Q: The target is a carboxypeptidase regulatory-like domain-containing protein from an Acidobacteriota bacterium, and the binder is a nanobody. Everything said here about structure and binding is inferred by computation, not observed in an experiment. Residues in both chains are numbered sequentially along the sequences shown.
Target sequence: MKSAKRFSTLLVSWLIACQSPTAPINTSQVYGRLAGLVTIGPNCPVQQPGQPCPTPPSAYTLRKILVYDEQRTRLLHTVDIDTQGLYAIDLVPARYLVDLKGAGLDRSSDVPKIVEIHANSVTTVNIVIDTGLR
Starting nanobody sequence: DVQLQESGGGSVQAGGSLTLSCTASGLNIFRSLMGWYRQAPGKERELIATIIHESRAFYKDSVQGRFIITRDNTGDNTKSTVTLQMNRLKPEDTAVYYCNTLDVPNNVETWGQGTRVTVSS

Predicted structure:
């Protein structure tokens, strides 16, 4: 009876619908790890010698890492960035779309990015955010 | 280079508790993850818990609520100790447990030598 799914069968088609996976995760579920370092800048219009303009911790809390299904039809996780720019989340192996919920005029060429998470391994996505400050 | 020193482990009856410890030196604590994997006889190694600098922790579902990972980063920002408190142990928790660190910007992992845990029924 495969088509529980699809069960669709011809019966009802959308099961496959990864759109709504309500079934409990099976007992032998394994995880992989998504992690990365976020860097944010410029933090001042002009950086001057003797007057550094480091990223304040609050800048990281304004931004989030977004994890969608591969097709970007459903937001699966919103991941906080710690006060040093580090983020991590353990995910069931699959392909995901990683994106940024930015602030202000943020741009980054590192996202959106399709990543594949593999069991028991780490996938690193470092993200550089250009604040647009000039 | 990161160096790992693991301790703890041993044999215990089902329902008992054990504490594993892992001290990492030579790492940048602000840019590293630490965690625990385990490998049961005849099975693939599996990730069971991860912790970051601010003690934000993630757990595999099968250990959630029974295992507690904590991280102590006090001292000179190059040393960190991670502890895995394992409670209500079951025979299926029998495995070799490995401490792991990840230097996130450089994507470099370091692995412990493994600590055996045996849970008898």
């Amino acid at each position: 009876m495969k088509s529980a799914k699809r069960f669709s069968t011809l019966l009802v088609s959308w099961l496959i619908a990864c759109q709504s996976p309500t079934a409990p995760i099976n007992t032998s579920q394994v995880y992989g790890r998504l992690a990365g370092l976020v860097t944010i800048g410029p933090n001042c219009p002009v950086q001057q010698p003797g007057q550094p303009c480091p990223t304040p911790p609050s800048a990281y809390t304004l931004r989030k890492i977004l994890v969608y299904d591969e097709q970007r039809t459903r937001l699966l996780h919103t991941v906080d960035i710690d006060t040093q720019g580090l983020y991590a989340i353990d995910l069931v192996p699959a392909r995901y779309l990683v994106d940024l919920k930015g602030a202000g005029l943020d741009r980054s060429s590192d996202v959106p990015k399709i990543v594949e998470i593999h069991a028991n391994s780490v996938t690193t996505v470092n993200i550089v955010i250009d604040t647009g400050l000039r | 280079d990161v160096q790992l020193q693991e301790s703890g482990g041993g044999s215990v009856q089902a329902g008992g508790s054990l504490t594993l410890s892992c001290t990492a030196s030579g790492l940048n604590i602000f840019r590293s993850l630490m965690g625990w994997y385990r490998q049961a006889p005849g099975k693939e190694r599996e990730l069971i818990a991860t912790i970051i600098h601010e003690s934000r922790a993630f757990y595999k579902d099968s250990v959630q609520g029974r295992f507690i990972i904590t991280r102590d980063n006090t001292g000179d920002n190059t040393k960190s100790t991670v502890t895995l408190q394992m409670n209500r142990l079951k025979p299926e928790d029998t495995a070799v447990y490995y401490c792991n660190t990840l230097d996130v910007p450089n994507n470099v992992e370091t692995w412990g030598q493994g600590t055996r845990v045996t849970v008898s029924s």
The first swap is L102W, in CDR3. In the starting design, which is the first running best, the binder's L102 packs against V122 of the target. Is L102W an upgrade over the running best for predicted binding?

A: No, it's a predicted downgrade, and a plain one. W102 still packs on the target's V122, and two binder neighbours gain contacts: F58 reaches D90 and V104 reaches A35. In exchange, the backbone hydrogen bond from the binder's P105 to the target's N126 disappears. The likely reason is size: tryptophan is much bulkier than leucine, and fitting it in may disturb the rest of the loop. The starting design remains the running best.

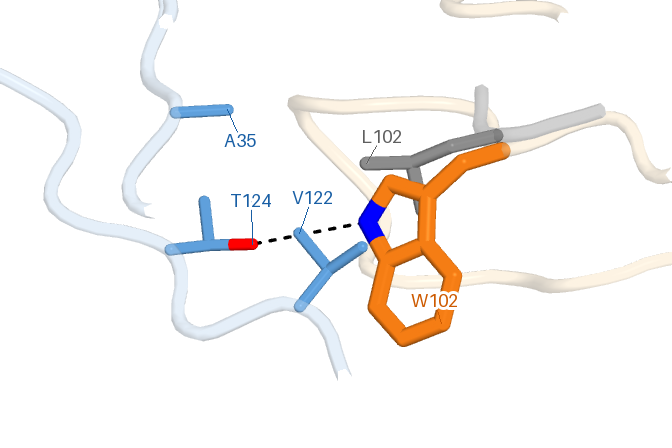
L102W in close-up, with the old side chain in gray, the new one in orange and target residues A35, V122 and T124 in blue. These views use one predicted model apiece and draw its polar contacts as dashes; only those that persist from model to model count as bonds in the text.

Q: Next is T50L, in CDR2. The binder's T50 hydrogen-bonds to the target's R33 and packs against it. True or false: compared with the running best, T50L changes predicted binding to the target very little.

A: False; predicted binding deteriorates, and by a large margin. The model doesn't settle on a reliable placement for this variant, so there are no new contacts to read. A reasonable inference is that leucine, which has no polar group in its side chain, can't replace the hydrogen bond to the target's charged R33. Leucine is also larger than threonine, so this swap alone can't separate lost polarity from added bulk. The starting design is kept.

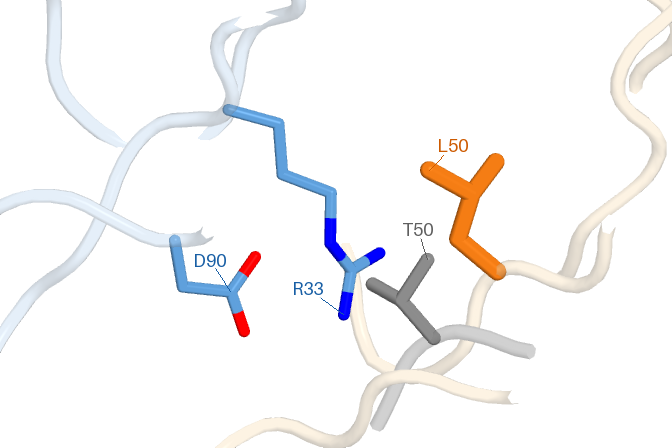
T50L in close-up, with target residues R33 and D90.

Q: Then take T50V at the same position, again replacing the threonine that bonds to and packs on the target's R33. Valine is close to threonine in size but lacks the hydroxyl. Is the T50V variant predicted to bind the target more or less avidly than the running best?

A: Less avidly, by a large predicted margin. Again the computed pose is too uncertain to give contacts. Because valine nearly matches threonine in size, this result points more directly at the hydroxyl: position 50 probably needs a polar group facing the target's R33. That remains an inference, since no dependable interface is available to confirm it. The running best doesn't change.

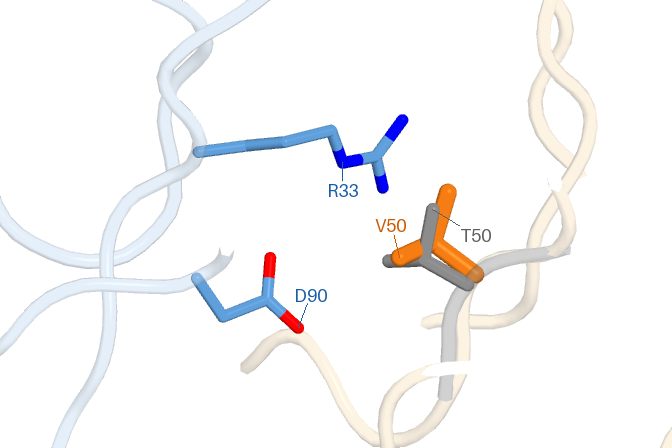
T50V in close-up, with target residues R33 and D90.

Q: quick q: is G35Y predicted to make the binder bind the target better? The binder's G35 is in CDR1 and has no steady contact with the target in the running best.

A: No, it's predicted to bind much worse. This variant also lacks a trustworthy modelled pose, so the contacts can't explain the result. The swap puts a large aromatic side chain where there was only a hydrogen, and the likeliest problem is a lack of room for it. A residue can matter without touching the target, simply by staying small. The starting design carries on.

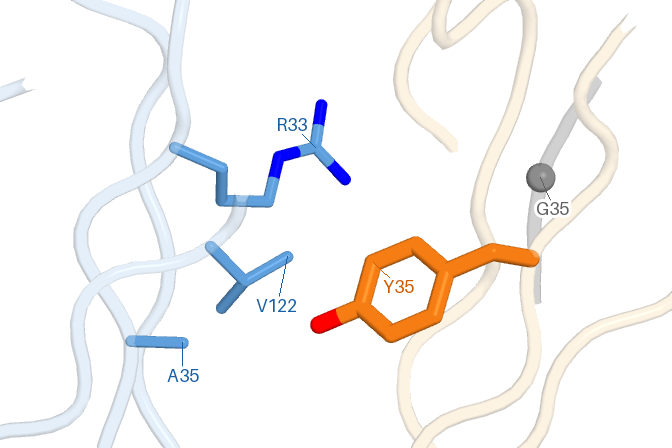
G35Y in close-up, with target residues R33, A35 and V122.

Q: The next swap is F30E, also in CDR1. The binder's F30 packs on the target's Q84. Is F30E a predicted upgrade over the running best?

A: No, it's a downgrade, plain in the predictions. E30 still packs on the target's Q84, so the listed contact survives while the character of the side chain changes: a neutral aromatic ring gives way to a negative charge. That charge may be what this spot tolerates poorly, although the contacts alone don't prove it. The variant is dropped.

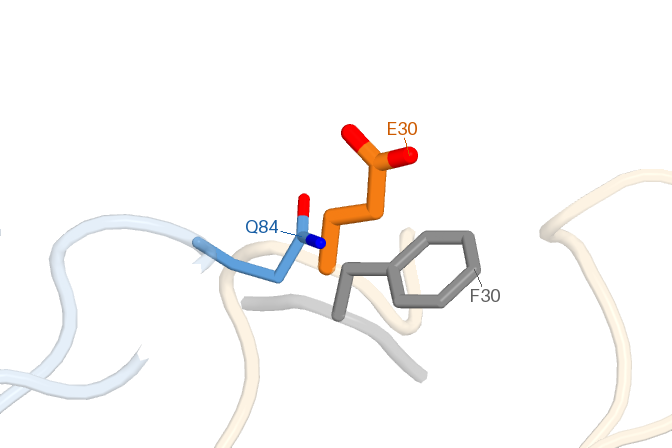
F30E in close-up, with target residue Q84.

Q: Now H53S, in CDR2. In the running best, the binder's H53 only grazes the target's D82 and Q84. True or false: H53S changes predicted binding to the target very little.

A: False; binding is predicted to improve, plainly. The smaller S53 forms a hydrogen bond to the target's D82, where the histidine made only marginal contact. Elsewhere, the binder's F58 now also packs on D90, while N107 loses its hydrogen bond to T124. The likely gain is a small polar side chain that can pair with an acidic residue. H53S is carried forward, so every later swap is made on top of it.

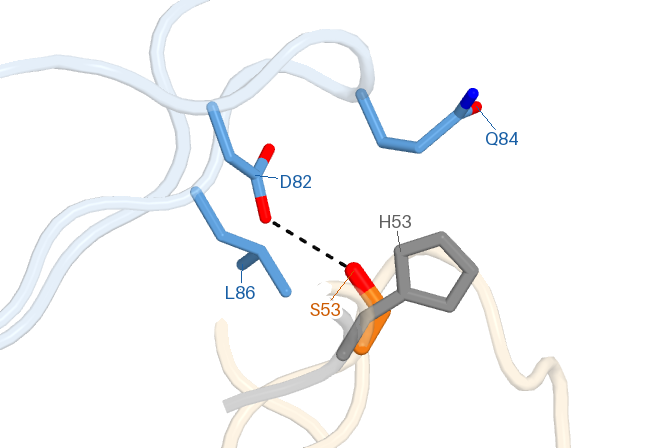
H53S in close-up, with target residues D82, Q84 and L86.

Q: With S53 in place, go back to position 30 and try F30G. F30 still packs on the target's Q84, and glycine removes the whole side chain. Is this variant predicted to bind more or less avidly than the running best?

A: About equally avidly, according to the predictions. G30 has only faint contact with the target's Q84 and L86, while the binder's R56 gains a hydrogen bond to the backbone of D80. The aromatic ring therefore seems to contribute little here. That fits the F30E result if the trouble there was the added negative charge, not the missing ring. With no clear gain, F30 stays.

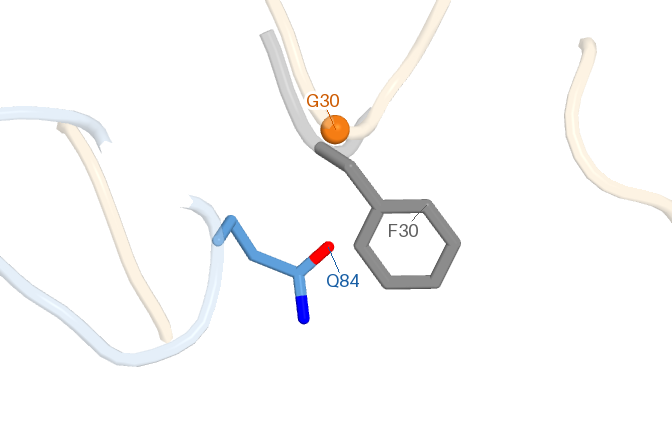
F30G in close-up, with target residue Q84.

Q: quick q: is S32T predicted to make the binder bind the target better? The binder's S32, in CDR1, lies at the edge of the interface and has only slight contact with the target's L86.

A: No, predicted binding stays about the same. T32 has no steady contact with the target, so even the slight touch on L86 is gone. Threonine keeps serine's hydroxyl and adds one methyl group, a small change at a position that was doing little to begin with. The running best is still the H53S design.

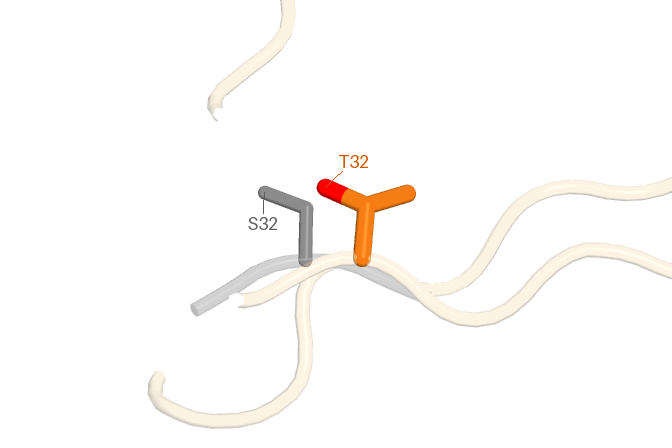
S32T in close-up, where no target residue is close enough to be drawn.

Q: E54T moves to CDR2. The binder's E54 packs on the target's D82 and T83, and its side chain hydrogen-bonds to both the side chain and the backbone of T83. It also holds a negative charge close to D82, which is negative too. Is E54T a predicted upgrade?

A: No, it's a sideways move in the predictions. T54 makes no steady contact with the target. Around it, the binder's L33 packs on A88, R45 makes a backbone hydrogen bond to N120, and K60 bonds to the backbone of Q29; L47 loses its packing on N120, and F58 its packing on the target's R33. One plausible reading is that losing the bonds to T83 is offset by removing the repulsion from D82. E54 is retained.

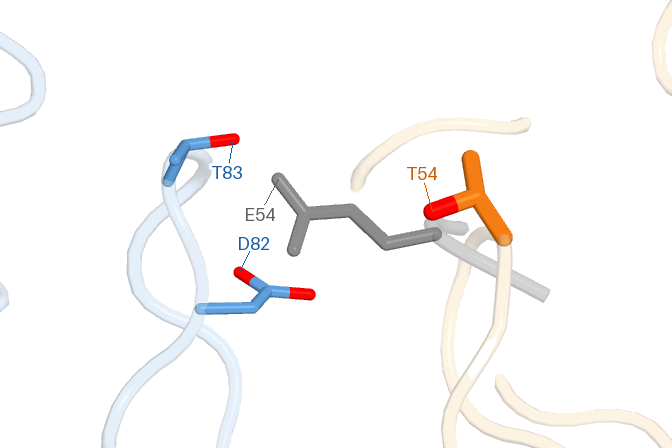
E54T in close-up, with target residues D82 and T83.

Q: Back to position 50 with T50D. The binder's T50 hydrogen-bonds to the target's R33 and packs on it, and aspartate would bring a negative charge to that positive residue. True or false: T50D changes predicted binding very little.

A: False; binding is predicted to deteriorate, plainly. D50 does form a salt bridge with the target's R33 and still packs on it, but it also sits close to D90, another negative charge. The binder's K60 and D61 gain hydrogen bonds, to the backbone of Q29 and to Y31, while L47 loses its packing on N120. Repulsion from D90 is the likely cost. So polarity alone isn't enough at position 50: neutral threonine suits the pair of R33 and D90 better. The swap isn't kept.

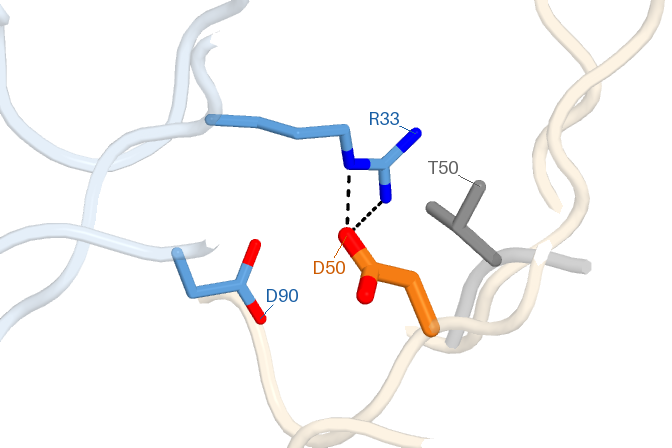
T50D in close-up, with target residues R33 and D90.

Q: F58Y, in CDR2, adds a hydroxyl to an aromatic ring. The binder's F58 packs on the target's R33, A88, I89 and D90. Is the F58Y variant predicted to bind more or less avidly than the running best?

A: Less avidly, by a plain predicted margin. Y58 gains a hydrogen bond to the backbone of A88 and keeps its packing on A88 and D90, but it no longer packs on R33 or I89. The binder's R56, K60 and N107 each gain a hydrogen bond, while L47 loses its packing on N120. Counting bonds would suggest the opposite result, so the contacts don't fully explain it. Perhaps the polar hydroxyl is a poor match for a spot that works mainly by packing. F58 stays.

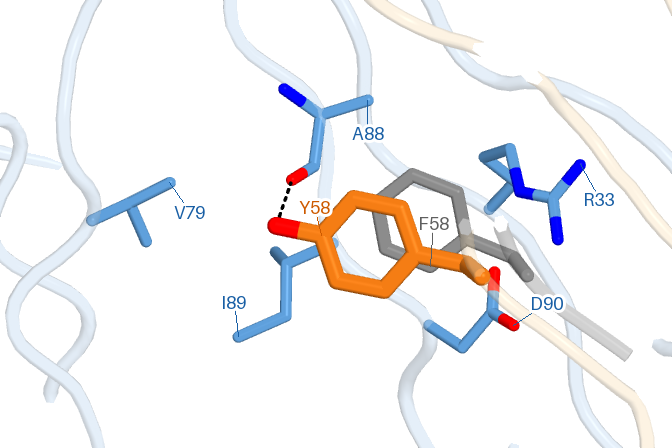
F58Y in close-up, with target residues R33, V79, A88, I89 and D90.

Q: quick q: is E54D predicted to make the binder bind better? As before, the binder's E54 packs on the target's D82 and T83 and hydrogen-bonds to T83, with its charge near D82. Aspartate keeps the charge on a shorter side chain.

A: No, predicted binding stays about the same. D54 loses the packing and the bonds to T83, and what remains is the unfavourable closeness to D82. The shorter side chain probably just falls short of T83. Since E54T also comes out level, the contacts of E54 appear to add little overall. The running best is unchanged.

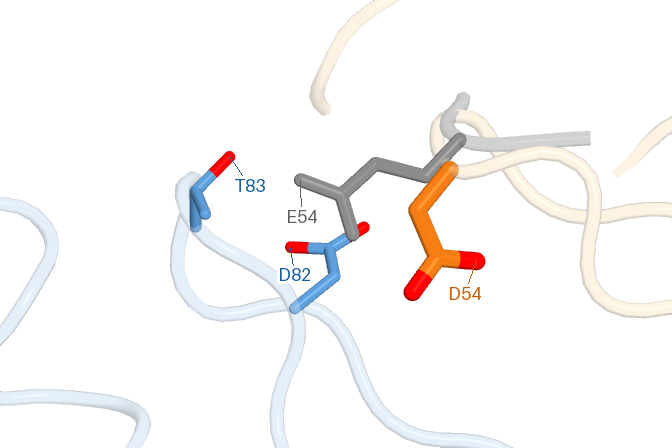
E54D in close-up, with target residues D82 and T83.

Q: S32W returns to the CDR1 position where the binder's serine only brushes the target's L86. Is this much larger side chain a predicted upgrade?

A: No, it's a downgrade, plain in the predictions. W32 touches L86 no more firmly than the serine did, although the binder's R56 gains a hydrogen bond to the backbone of D80. The large aromatic side chain finds no surface to pack on, so its bulk is probably a burden here. S32 is kept.

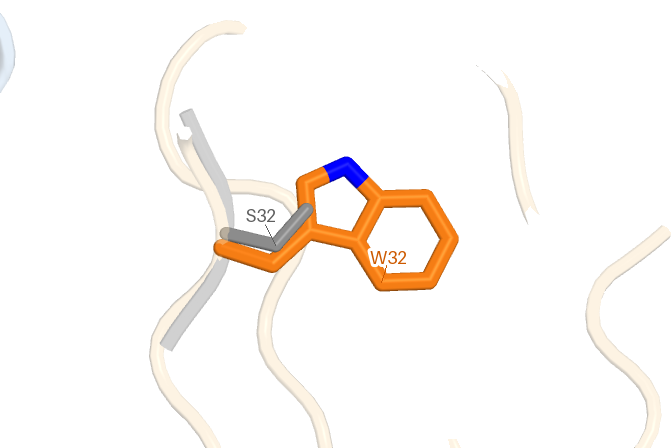
S32W in close-up, where no target residue is close enough to be drawn.

Q: Next is N107L, in CDR3. In the running best, the binder's N107 has only light contact with the target's T124. True or false: N107L changes predicted binding very little.

A: False; predicted binding deteriorates by a large margin. The model gives no dependable pose, so the new contacts are unknown. Leucine replaces a polar side chain with a greasy one beside a threonine, and that mismatch may contribute. Still, so large a drop from so light a contact isn't really explained. N107 remains.

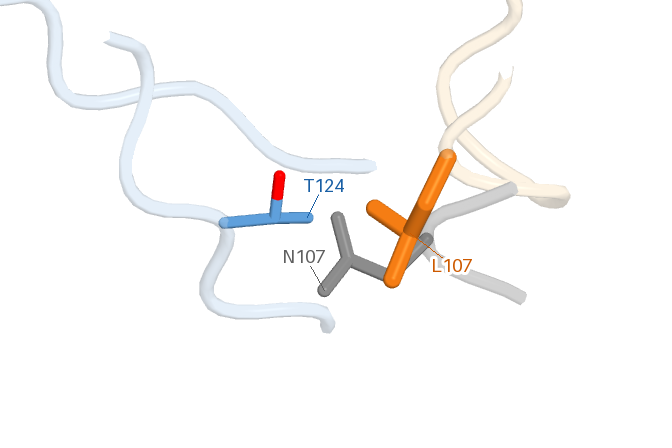
N107L in close-up, with target residue T124.

Q: P105L is also in CDR3. The binder's P105 packs on the target's L37, and its backbone hydrogen-bonds to N126. Is the P105L variant predicted to bind more or less avidly than the running best?

A: Less avidly, by a plain predicted margin. L105 still packs on L37, as one greasy side chain on another, but the backbone hydrogen bond to N126 is gone. Losing that bond is the likeliest cost, since the packing survives. P105 is retained.

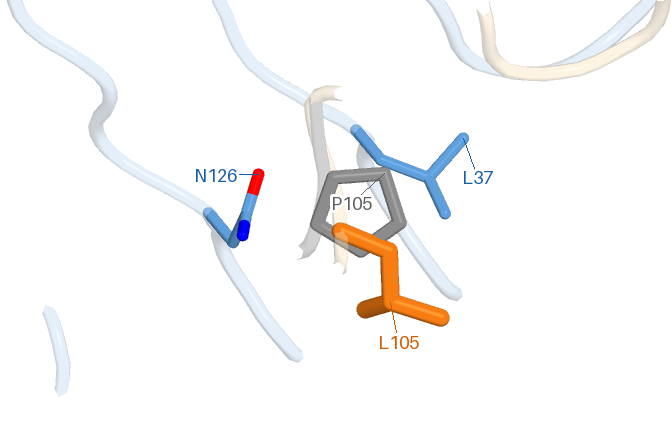
P105L in close-up, with the old binder laid onto the new pose and target residues L37 and N126.

Q: L33V trims a greasy side chain in CDR1. The binder's L33 makes only slight contact with the target's A35 and L86. quick q: is L33V predicted to make the binder bind better?

A: Yes, binding is predicted to go up, plainly. V33 packs on the target's R33 and L86. The binder's Y37 now packs on N120, L47 packs on G32, and T50 adds a hydrogen bond to D90; L47 gives up its packing on N120, and F58 its packing on R33. The smaller side chain probably fits better against the target here. L33V is carried forward, and the running best now holds both H53S and L33V.

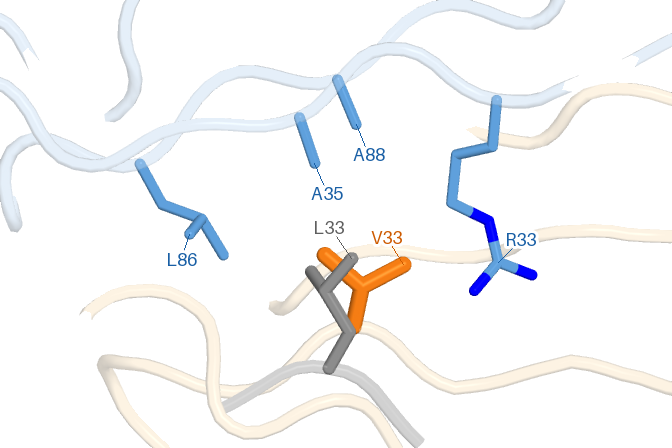
L33V in close-up, with target residues R33, A35, L86 and A88.

Q: On that design, P105R replaces the proline that packs on the target's L37 and makes a backbone hydrogen bond to N126. Is it a predicted upgrade?

A: No, it's a predicted sideways move. R105 loses the packing on L37 and only grazes N126. However, the backbone of the neighbouring V104 now hydrogen-bonds to N126, and V33 packs on A88, while N107 loses its packing on T124. The replacement bond to N126 may be why this swap costs less than P105L, which had none. P105 stays.

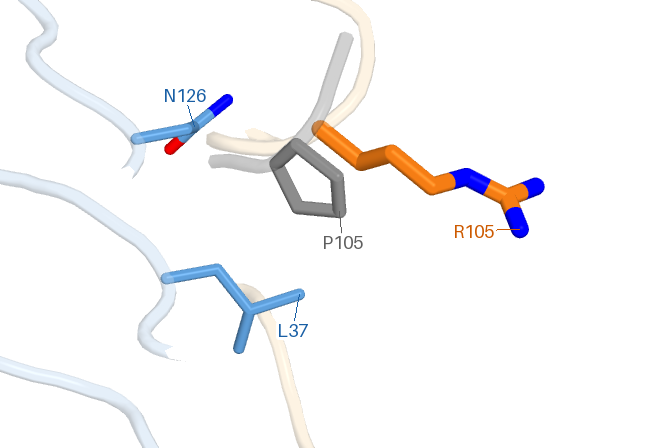
P105R in close-up, with target residues L37 and N126.

Q: Which design is the overall best, and how does it compare with the start?

A: It's the starting nanobody with H53S and L33V, and it is predicted to bind far better than the start. Its modelled interface is confident.
Best design sequence: DVQLQESGGGSVQAGGSLTLSCTASGLNIFRSVMGWYRQAPGKERELIATIISESRAFYKDSVQGRFIITRDNTGDNTKSTVTLQMNRLKPEDTAVYYCNTLDVPNNVETWGQGTRVTVSS

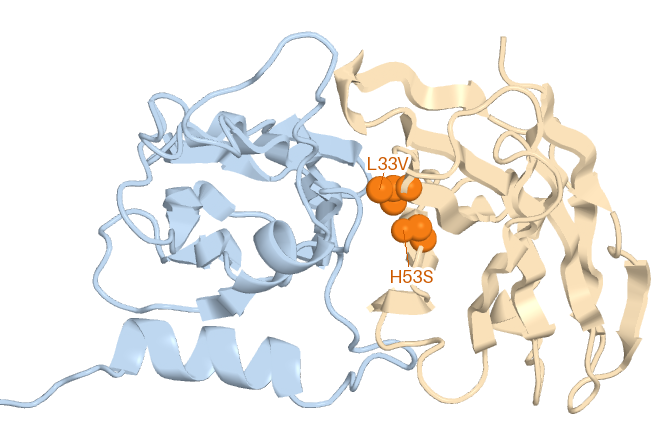
The whole final complex, with the target in pale blue, the binder in pale orange and the side chains that differ from the start as orange spheres.

Q: What does this target want from a binder?

A: The predictions favor a small, neutral, polar residue at position 50, where threonine bonds to the target's R33 and D90. Leucine and valine do badly there, and aspartate suffers too, probably because of D90. At position 53, a small polar serine that can bond to D82 is favored over histidine.

Packing positions want greasy side chains of the right size: valine over leucine at 33, leucine over tryptophan at 102 and phenylalanine over tyrosine at 58. In CDR3, N107 should stay polar, at least in preference to leucine. P105 is best kept, though arginine comes out level; what seems to matter is that the loop's backbone keeps a bond to N126.

Other positions are more forgiving. Position 54 accepts glutamate, aspartate or threonine, and position 30 accepts phenylalanine or glycine but not glutamate. Position 32 takes serine or threonine but not tryptophan, and G35 shouldn't be swapped for tyrosine. The final model also shows R56 in a salt bridge with the target's D80, a sensible pairing that no swap tested.

The things to avoid are bulk where there is no surface to receive it, greasy side chains in place of T50 or N107, and new negative charge at positions 30 or 50.